Q: The target is Helicobacter shikimate kinase: MDNIILIGFMGSGKSTIAKLLATALNMPFIDSDTYIAKKEKSSVKDIFTYKGEAYFRHLESLFIESFSTQKGYIIATGGGMPIFNNVRGLGVCFYLQSDFDTITQRILKEATKENTRPLFDDISTAKALYNERIKIYENSCDYIIDSRQDTQAIVDRIISLLHTKPIHPQ

The starting minibinder is: PPSPSSSLRIYREIRRYFERRARRFARRNGESSAAAEAELEAYLALLDNFSSDAWELLLFFFRAMQRRRQ

This is the structural model for those sequences.
């Protein structure tokens, strides 16, 4: 079975859906950020802080090169991976699409107990980044999935679409 | 592309931004300096757990802020 690749903006649920798919399909799960951090023996924060963004994008290119020759993984990607690199060779790609307000709510929920103070004073900058990326995600995937649905519905939809892929899903 | 020392400078700017923001919020709500420090510590702890996407958003935000100051 080809690799199953999840792309999308942060807060779209990529890791959550990937873990559920891994269980449902009995396939190993990989989070690209976690894999890179482990291999570098450094957190993502420290890589960005001390080595810079360009170095992290290089590490993402090495990840893609390594996993393009492999099969049978479910891969949750960092949101920048499809932006700065070509992910089409990794496998069957699903874009978990959501709207800006939903993504922002999920990010704030992760950030604070009470959700009383937004991460940024001016959200227009975050919206600009969102608008730049949605076109690239749409052009990088095989399937677009509405991530605002129930997680089990998303998993079921992805599995259904995998069975319509041509060749031999036993 | 930023050098390692340039990246560390940007991180310090991010930290300073959240510090100023926490102090503004505390002043507006009549909260103590200790409340402002607790809010800052919460934001700094969040930064330790940021994904690559979150870091990229933060960098994009700070580059945009720097352009507006011109």
């Amino acid at each position: 079975m080809d690799n199953i690749i999840l792309i999308g903006f942060m807060g779209s649920g990529k890791s959550t859906i990937a873990k559920l798919l891994a269980t449902a399909l009995n396939m190993p799960f990989i989070d690209s950020d976690t894999y890179i951090a482990k291999k570098e023996k450094s957190s993502v924060k420290d890589i960005f802080t001390y080595k810079g963004e360009a170095y992290f994008r290089h590490l993402e290119s090495l990840f893609i090169e390594s996993f393009s020759t492999q099969k049978g993984y479910i891969i949750a990607t960092g949101g920048g991976m499809p932006i700065f690199n070509n992910v089409r060779g990794l496998g069957v790609c699903f874009y978990l699409q959501s709207d800006f307000d939903t993504i922002t709510q999920r990010i704030l929920k992760e950030a604070t107990k009470e959700n009383t103070r937004p991460l940024f004073d001016d959200i227009s900058t975050a919206k600009a980044l969102y608008n730049e990326r949605i076109k690239i995600y749409e052009n990088s995937c095989d399937y677009i999935i509405d991530s605002r649905q129930d997680t089990q519905a998303i998993v079921d939809r992805i599995i259904s679409l995998l069975h319509t892929k041509p060749i031999h899903p036993q | 592309p930023p050098s390692p020392s340039s990246s560390l400078r940007i991180y310090r700017e991010i930290r300073r931004y959240f510090e100023r923001r926490a102090r503004r919020f505390a002043r507006r709500n009549g909260e103590s300096s200790a409340a402002a420090e607790a809010e800052l510590e919460a934001y700094l702890a969040l930064l330790d757990n940021f994904s690559s996407d979150a870091w990229e958003l933060l960098l994009f935000f700070f580059r945009a802020m720097q352009r507006r100051r011109q």

Where do they meet?

A: The binder's third helix lies between a target face bearing Lys45 and Phe48 and another bearing Thr125 and Leu129, reaching the target's charged Lys14, Asp33 and Arg57. All structures and binding effects here come from prediction, not laboratory measurement.

Q: Each trial alters the best binder so far, the template. Does lysine in place of Ala64 weaken or strengthen its grip?

A: It strengthens the predicted grip, and this becomes the template. The third-helix lysine only grazes target Thr125 and Ala128, but the pose shifts, bringing binder Leu46 against target Asn115 and Pro118. The benefit may be indirect.

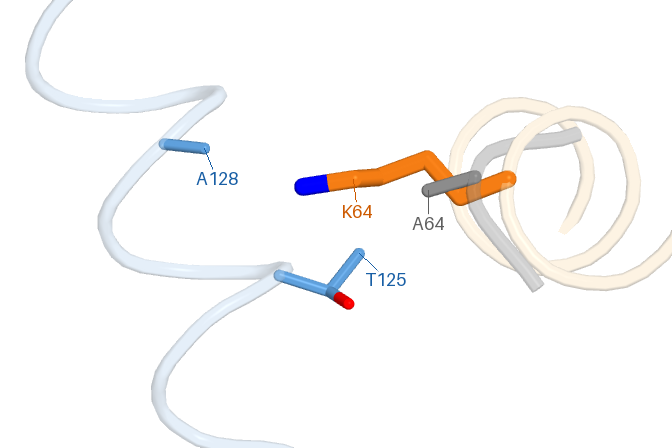
Lysine (orange) in place of Ala64 (gray), with target Thr125 and Ala128 (blue). The close-ups each come from a single predicted structure, whose polar contacts are dashed; only those that persist from model to model count as bonds in the text.

Q: Would I regret ordering tyrosines in place of Asp53 and Ala54?

A: Probably; predicted binding gets far worse, with no reliable pose. Asp53, early in the third helix, had a salt bridge to target Lys14, while Ala54 brushed target Met10. Two rings may crowd this spot.

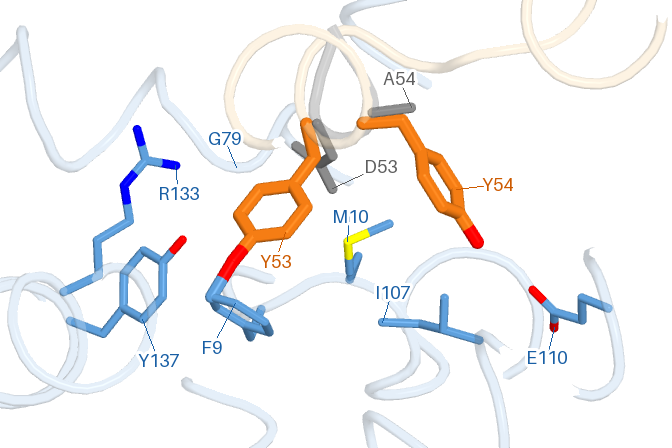
Tyrosines in place of Asp53 and Ala54, with target Met10 and Gly79.

Q: Sort arginine in place of Leu8: stronger binder, weaker binder or no change.

A: No real change is predicted, so the template stays. The first-helix leucine rested on target Tyr50, whereas arginine just skims target Thr49, suggesting that this packing matters little.

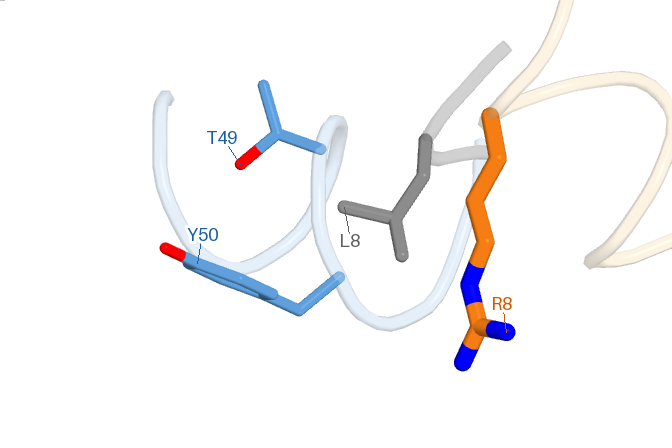
Arginine in place of Leu8, with target Thr49 and Tyr50.

Q: What do aspartate in place of Leu47 and leucine in place of Ala54 do to affinity?

A: They sharply lower predicted affinity, leaving the pose uncertain. Second-helix Leu47 lay against target Lys45, and Ala54 sat near target Met10 and Leu119. Lost packing or added bulk could be responsible.

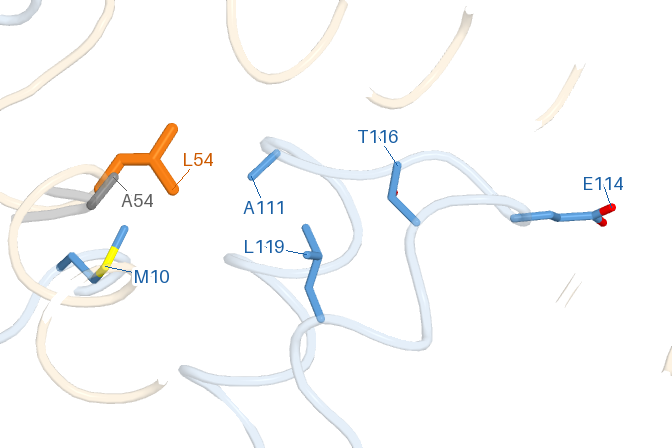
Leucine in place of Ala54, with target Met10 and Leu119.

Q: With valine in place of Leu59, does the design bind less or more avidly than the template?

A: Far less avidly, by prediction, and no dependable pose emerges. Leucine reached from the third helix to target Phe48 and Glu53. Valine, shorter and less suited to helices, probably cannot supply that packing.

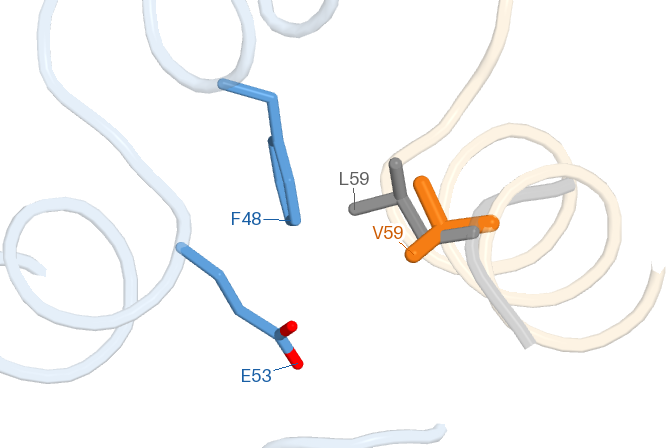
Valine in place of Leu59, with target Phe48 and Glu53.

Q: With valine in place of Asp53, does it still hold on as well?

A: No, its modelled hold is far poorer, with no trustworthy pose. Aspartate paired with target Lys14 and hydrogen-bonded to the backbone of target Gly79. Valine can do neither, which likely explains the loss.

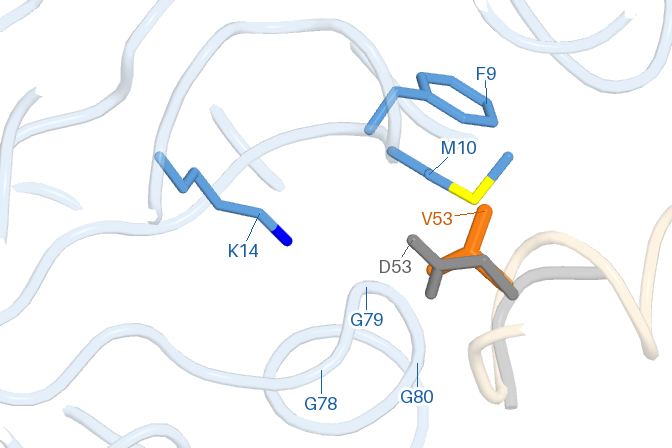
Valine in place of Asp53, with target Lys14 and Gly79.

Q: Do phenylalanine in place of Leu59 and leucine in place of Phe60 weaken or strengthen the grip?

A: They strengthen the computed grip, and both enter the template. Phe59 keeps target Phe48 but leaves target Glu53. Leu60 retains target Thr125, giving up target Ala128, Leu129 and Glu132. Aromatic packing at position 59 may help, though neither replacement is tested alone.

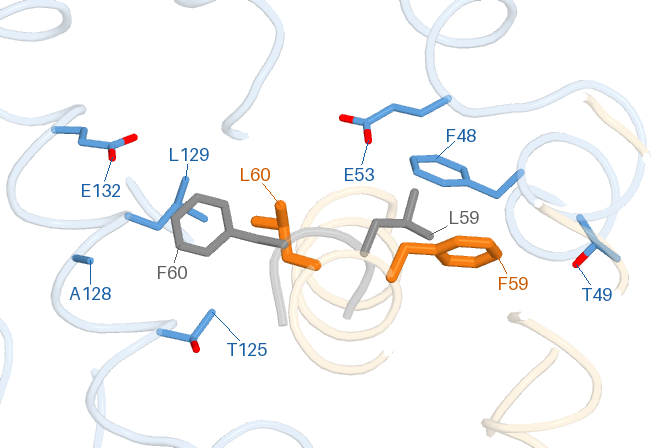
Phenylalanine in place of Leu59 and leucine in place of Phe60, with target Phe48 and Thr125.

Q: Would I regret lysine in place of Asn49, tyrosine in place of Leu58 and arginine in place of Leu60?

A: No, predicted binding improves, and all three join the template. Second-helix Lys49 pairs with target Glu110, where asparagine had no steady partner. Tyr58 keeps leucine's packing against target Leu119 and adds a hydrogen bond to its backbone. Arg60 trades target Thr125 for a salt bridge to target Glu53, despite nearing the positive target Arg133. Any of these polar links could contribute.

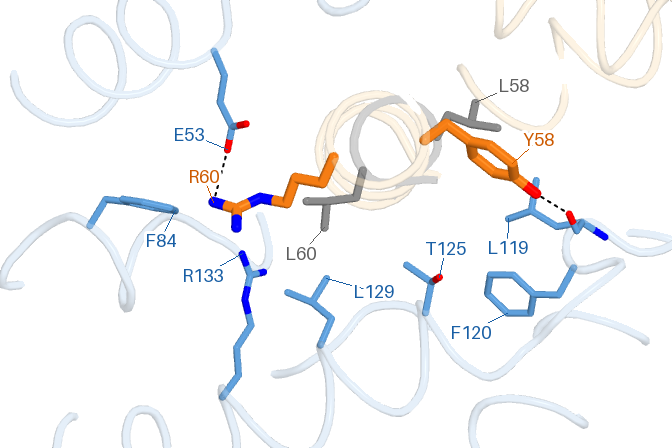
Tyrosine in place of Leu58 and arginine in place of Leu60, with target Glu53, Leu119 and Arg133.

Q: Sort proline in place of Ser51 with glycine in place of Ser52: stronger, weaker or unchanged.

A: Much weaker, as modelled. Both serines, where a loop enters the third helix, hydrogen-bonded to target Asp33, and Ser52 also nestled against target Phe48 and Phe56. Their replacements make only glancing contact, and the pose shifts, plausibly because the hydroxyls anchored it.

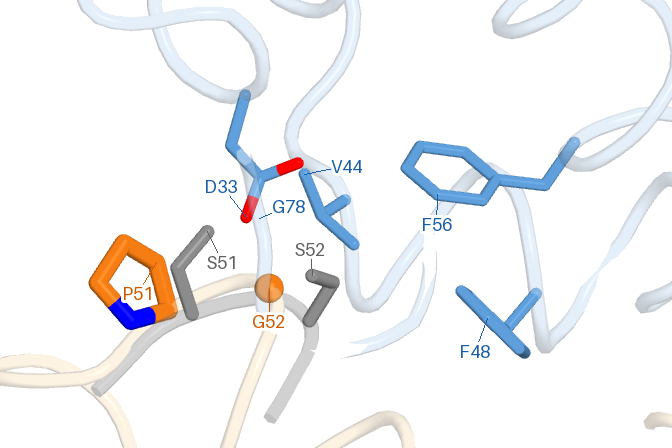
Proline in place of Ser51 and glycine in place of Ser52, with target Asp33 and Val44.

Q: What do phenylalanine in place of Ala42 and methionine in place of Phe50 do to affinity?

A: They lower expected affinity. Both sit in the second helix, where position 42 has no steady contact before or after. Phe50 covered target Met10, Ile107 and Glu110, while methionine merely brushes target Val44, so the missing ring is the likelier cause.

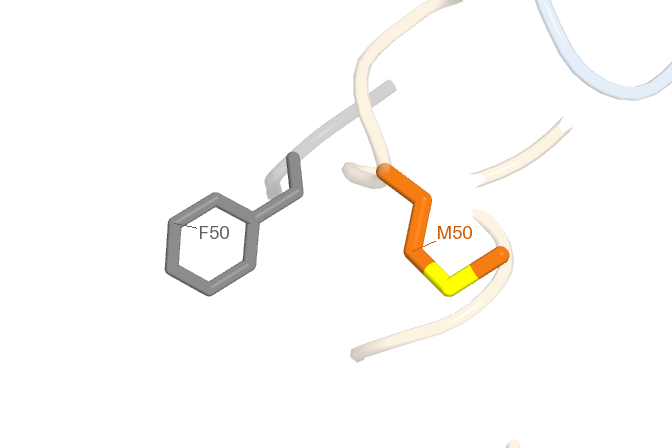
Methionine in place of Phe50, with the old binder laid onto the new pose.

Q: With arginine in place of Phe25, aspartate in place of Glu39 and glycine in place of Ser52, is binding less or more avid?

A: Far less avid, in the prediction. First-helix position 25, previously free of steady contact, now puts a positive charge beside target Arg117, which second-helix position 39 stops grazing. Gly52 loses the hydrogen bonds to target Asp33. Repulsion and lost anchoring may both count.

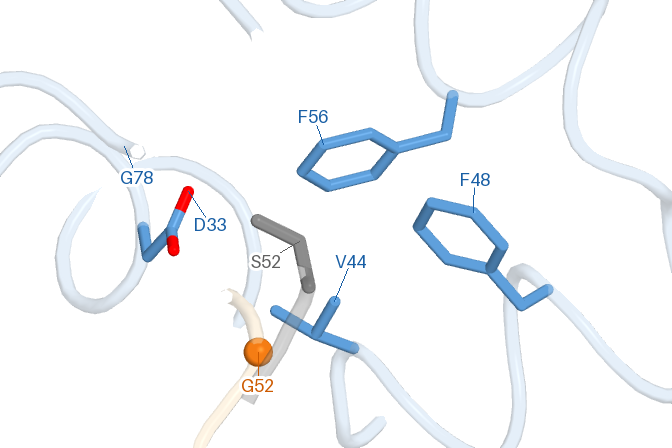
Glycine in place of Ser52, with target Asp33 and Phe48.

Q: Does it hold on as well with aspartate in place of Leu8, isoleucine in place of Phe50 and valine in place of Tyr58?

A: No, the predicted hold is much weaker. Asp8 loses leucine's backbone hydrogen bond with target Thr49. Ile50 leaves the patch around target Met10 for target Leu119, and Val58 meets target Phe120 without tyrosine's hydrogen bond. Smaller side chains may fill these spaces poorly.

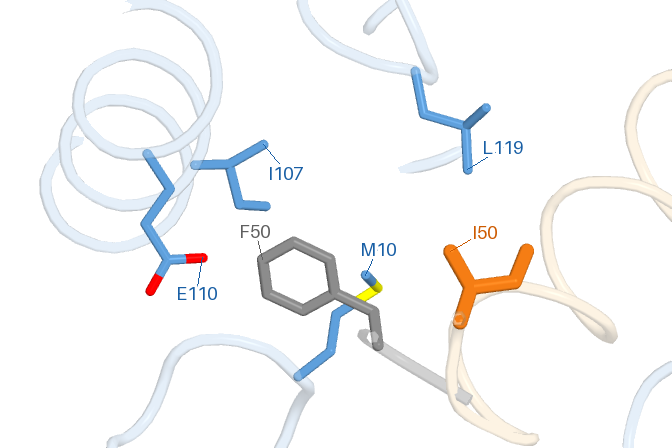
Isoleucine in place of Phe50, with target Met10, Ile107 and Leu119.

Q: Do glutamate in place of Arg28 and histidine in place of Trp55 weaken or strengthen the grip?

A: They greatly weaken the modelled grip. First-helix position 28 has no steady partner either way, and third-helix His55 touches target Lys45 and Phe48 as tryptophan did. Those contacts explain little, though histidine offers less surface, and binder Lys49 loses its salt bridge.

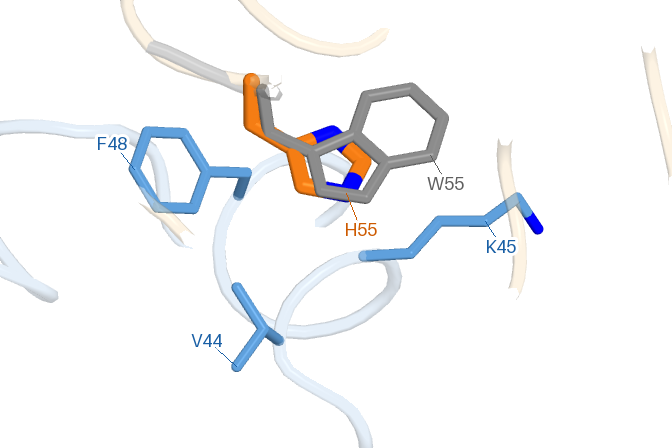
Histidine in place of Trp55, with target Lys45 and Phe48.

Q: Would I regret aspartate in place of Ser52 and lysine in place of Phe59?

A: Probably; computed binding is far worse, and the pose is unresolved. Ser52 bonded to target Asp33, which might repel aspartate. Phe59 leaned on target Phe48 and Thr49, where a charge may be unwelcome.

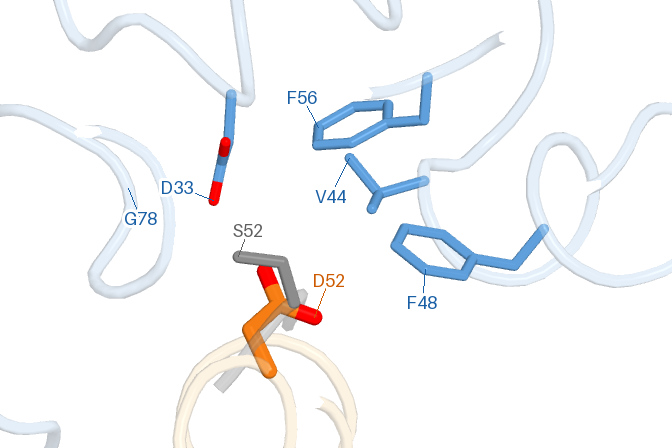
Aspartate in place of Ser52, with target Asp33 and Phe48.

Q: Sort tyrosine in place of Asp53 with serine in place of Phe61: stronger, weaker or unchanged.

A: Much weaker, by prediction. Tyr53 settles against target Phe9, Met10 and Leu129 but forfeits the links to target Lys14 and Gly79. Third-helix Ser61 exchanges packing on target Thr125 for a hydrogen bond to target Asp122. The new contacts apparently cannot repay the losses.

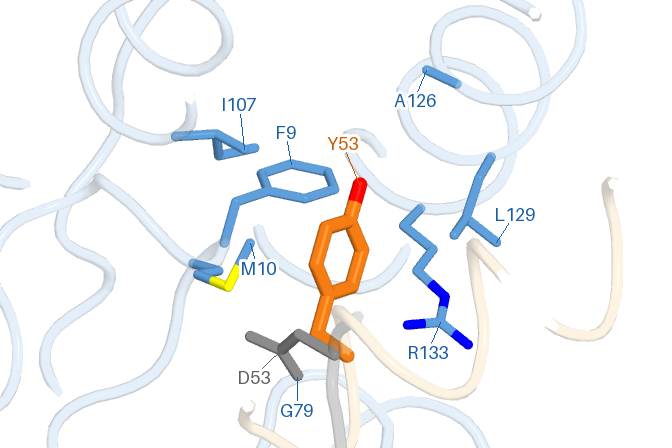
Tyrosine in place of Asp53, with target Phe9, Met10 and Leu129.

Q: What do leucine in place of Glu39 and glutamine in place of Glu56 do to affinity?

A: They lower predicted affinity. Leu39 gives up faint contact with target Thr116 and Arg117. Third-helix Gln56 removes a like charge beside target Glu53, but turns salt bridges with target Arg57 and Arg133 into hydrogen bonds, possibly a poor trade.

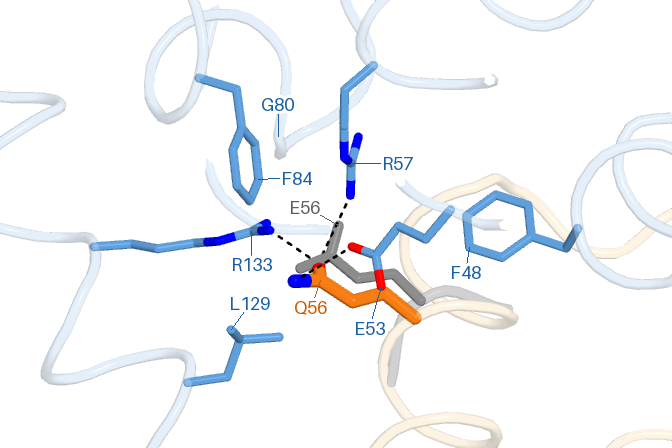
Glutamine in place of Glu56, with target Glu53, Arg57 and Arg133.

Q: Which design comes out best?

A: The template carrying Lys49, Tyr58, Phe59, Arg60 and Lys64, predicted to bind far better than the start: PPSPSSSLRIYREIRRYFERRARRFARRNGESSAAAEAELEAYLALLDKFSSDAWELYFRFFRKMQRRRQ

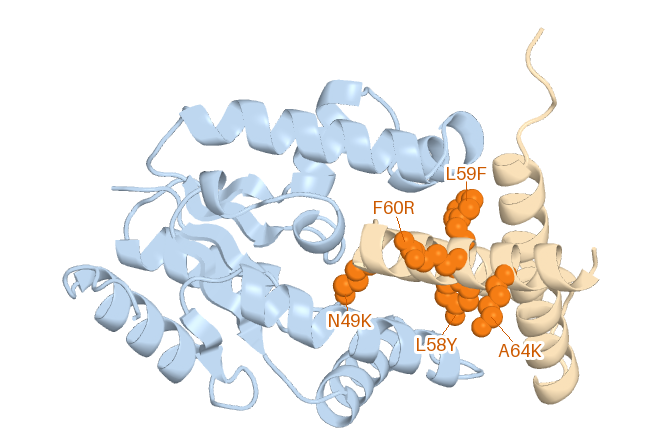
The final complex, with the target pale blue, the binder pale orange and changed side chains as orange spheres.

Q: What does this target want from a binder?

A: The predictions most clearly favor binder Asp53 facing target Lys14 and Gly79, and a large hydrophobic residue at binder position 59 against target Phe48.

Combined replacements suggest the rest: serines at binder positions 51 and 52 for target Asp33, an acid at 56 for target Arg57 and Arg133, and large aromatics at 50, 55 and 58. Positive side chains at binder positions 49 and 60 appear to suit target Glu110 and Glu53, and binder Lys64 may help indirectly.

The predictions disfavor stripping those serines or acids, shrinking the packing residues at binder positions 50, 55, 58 and 59, and possibly adding bulk at binder Ala54.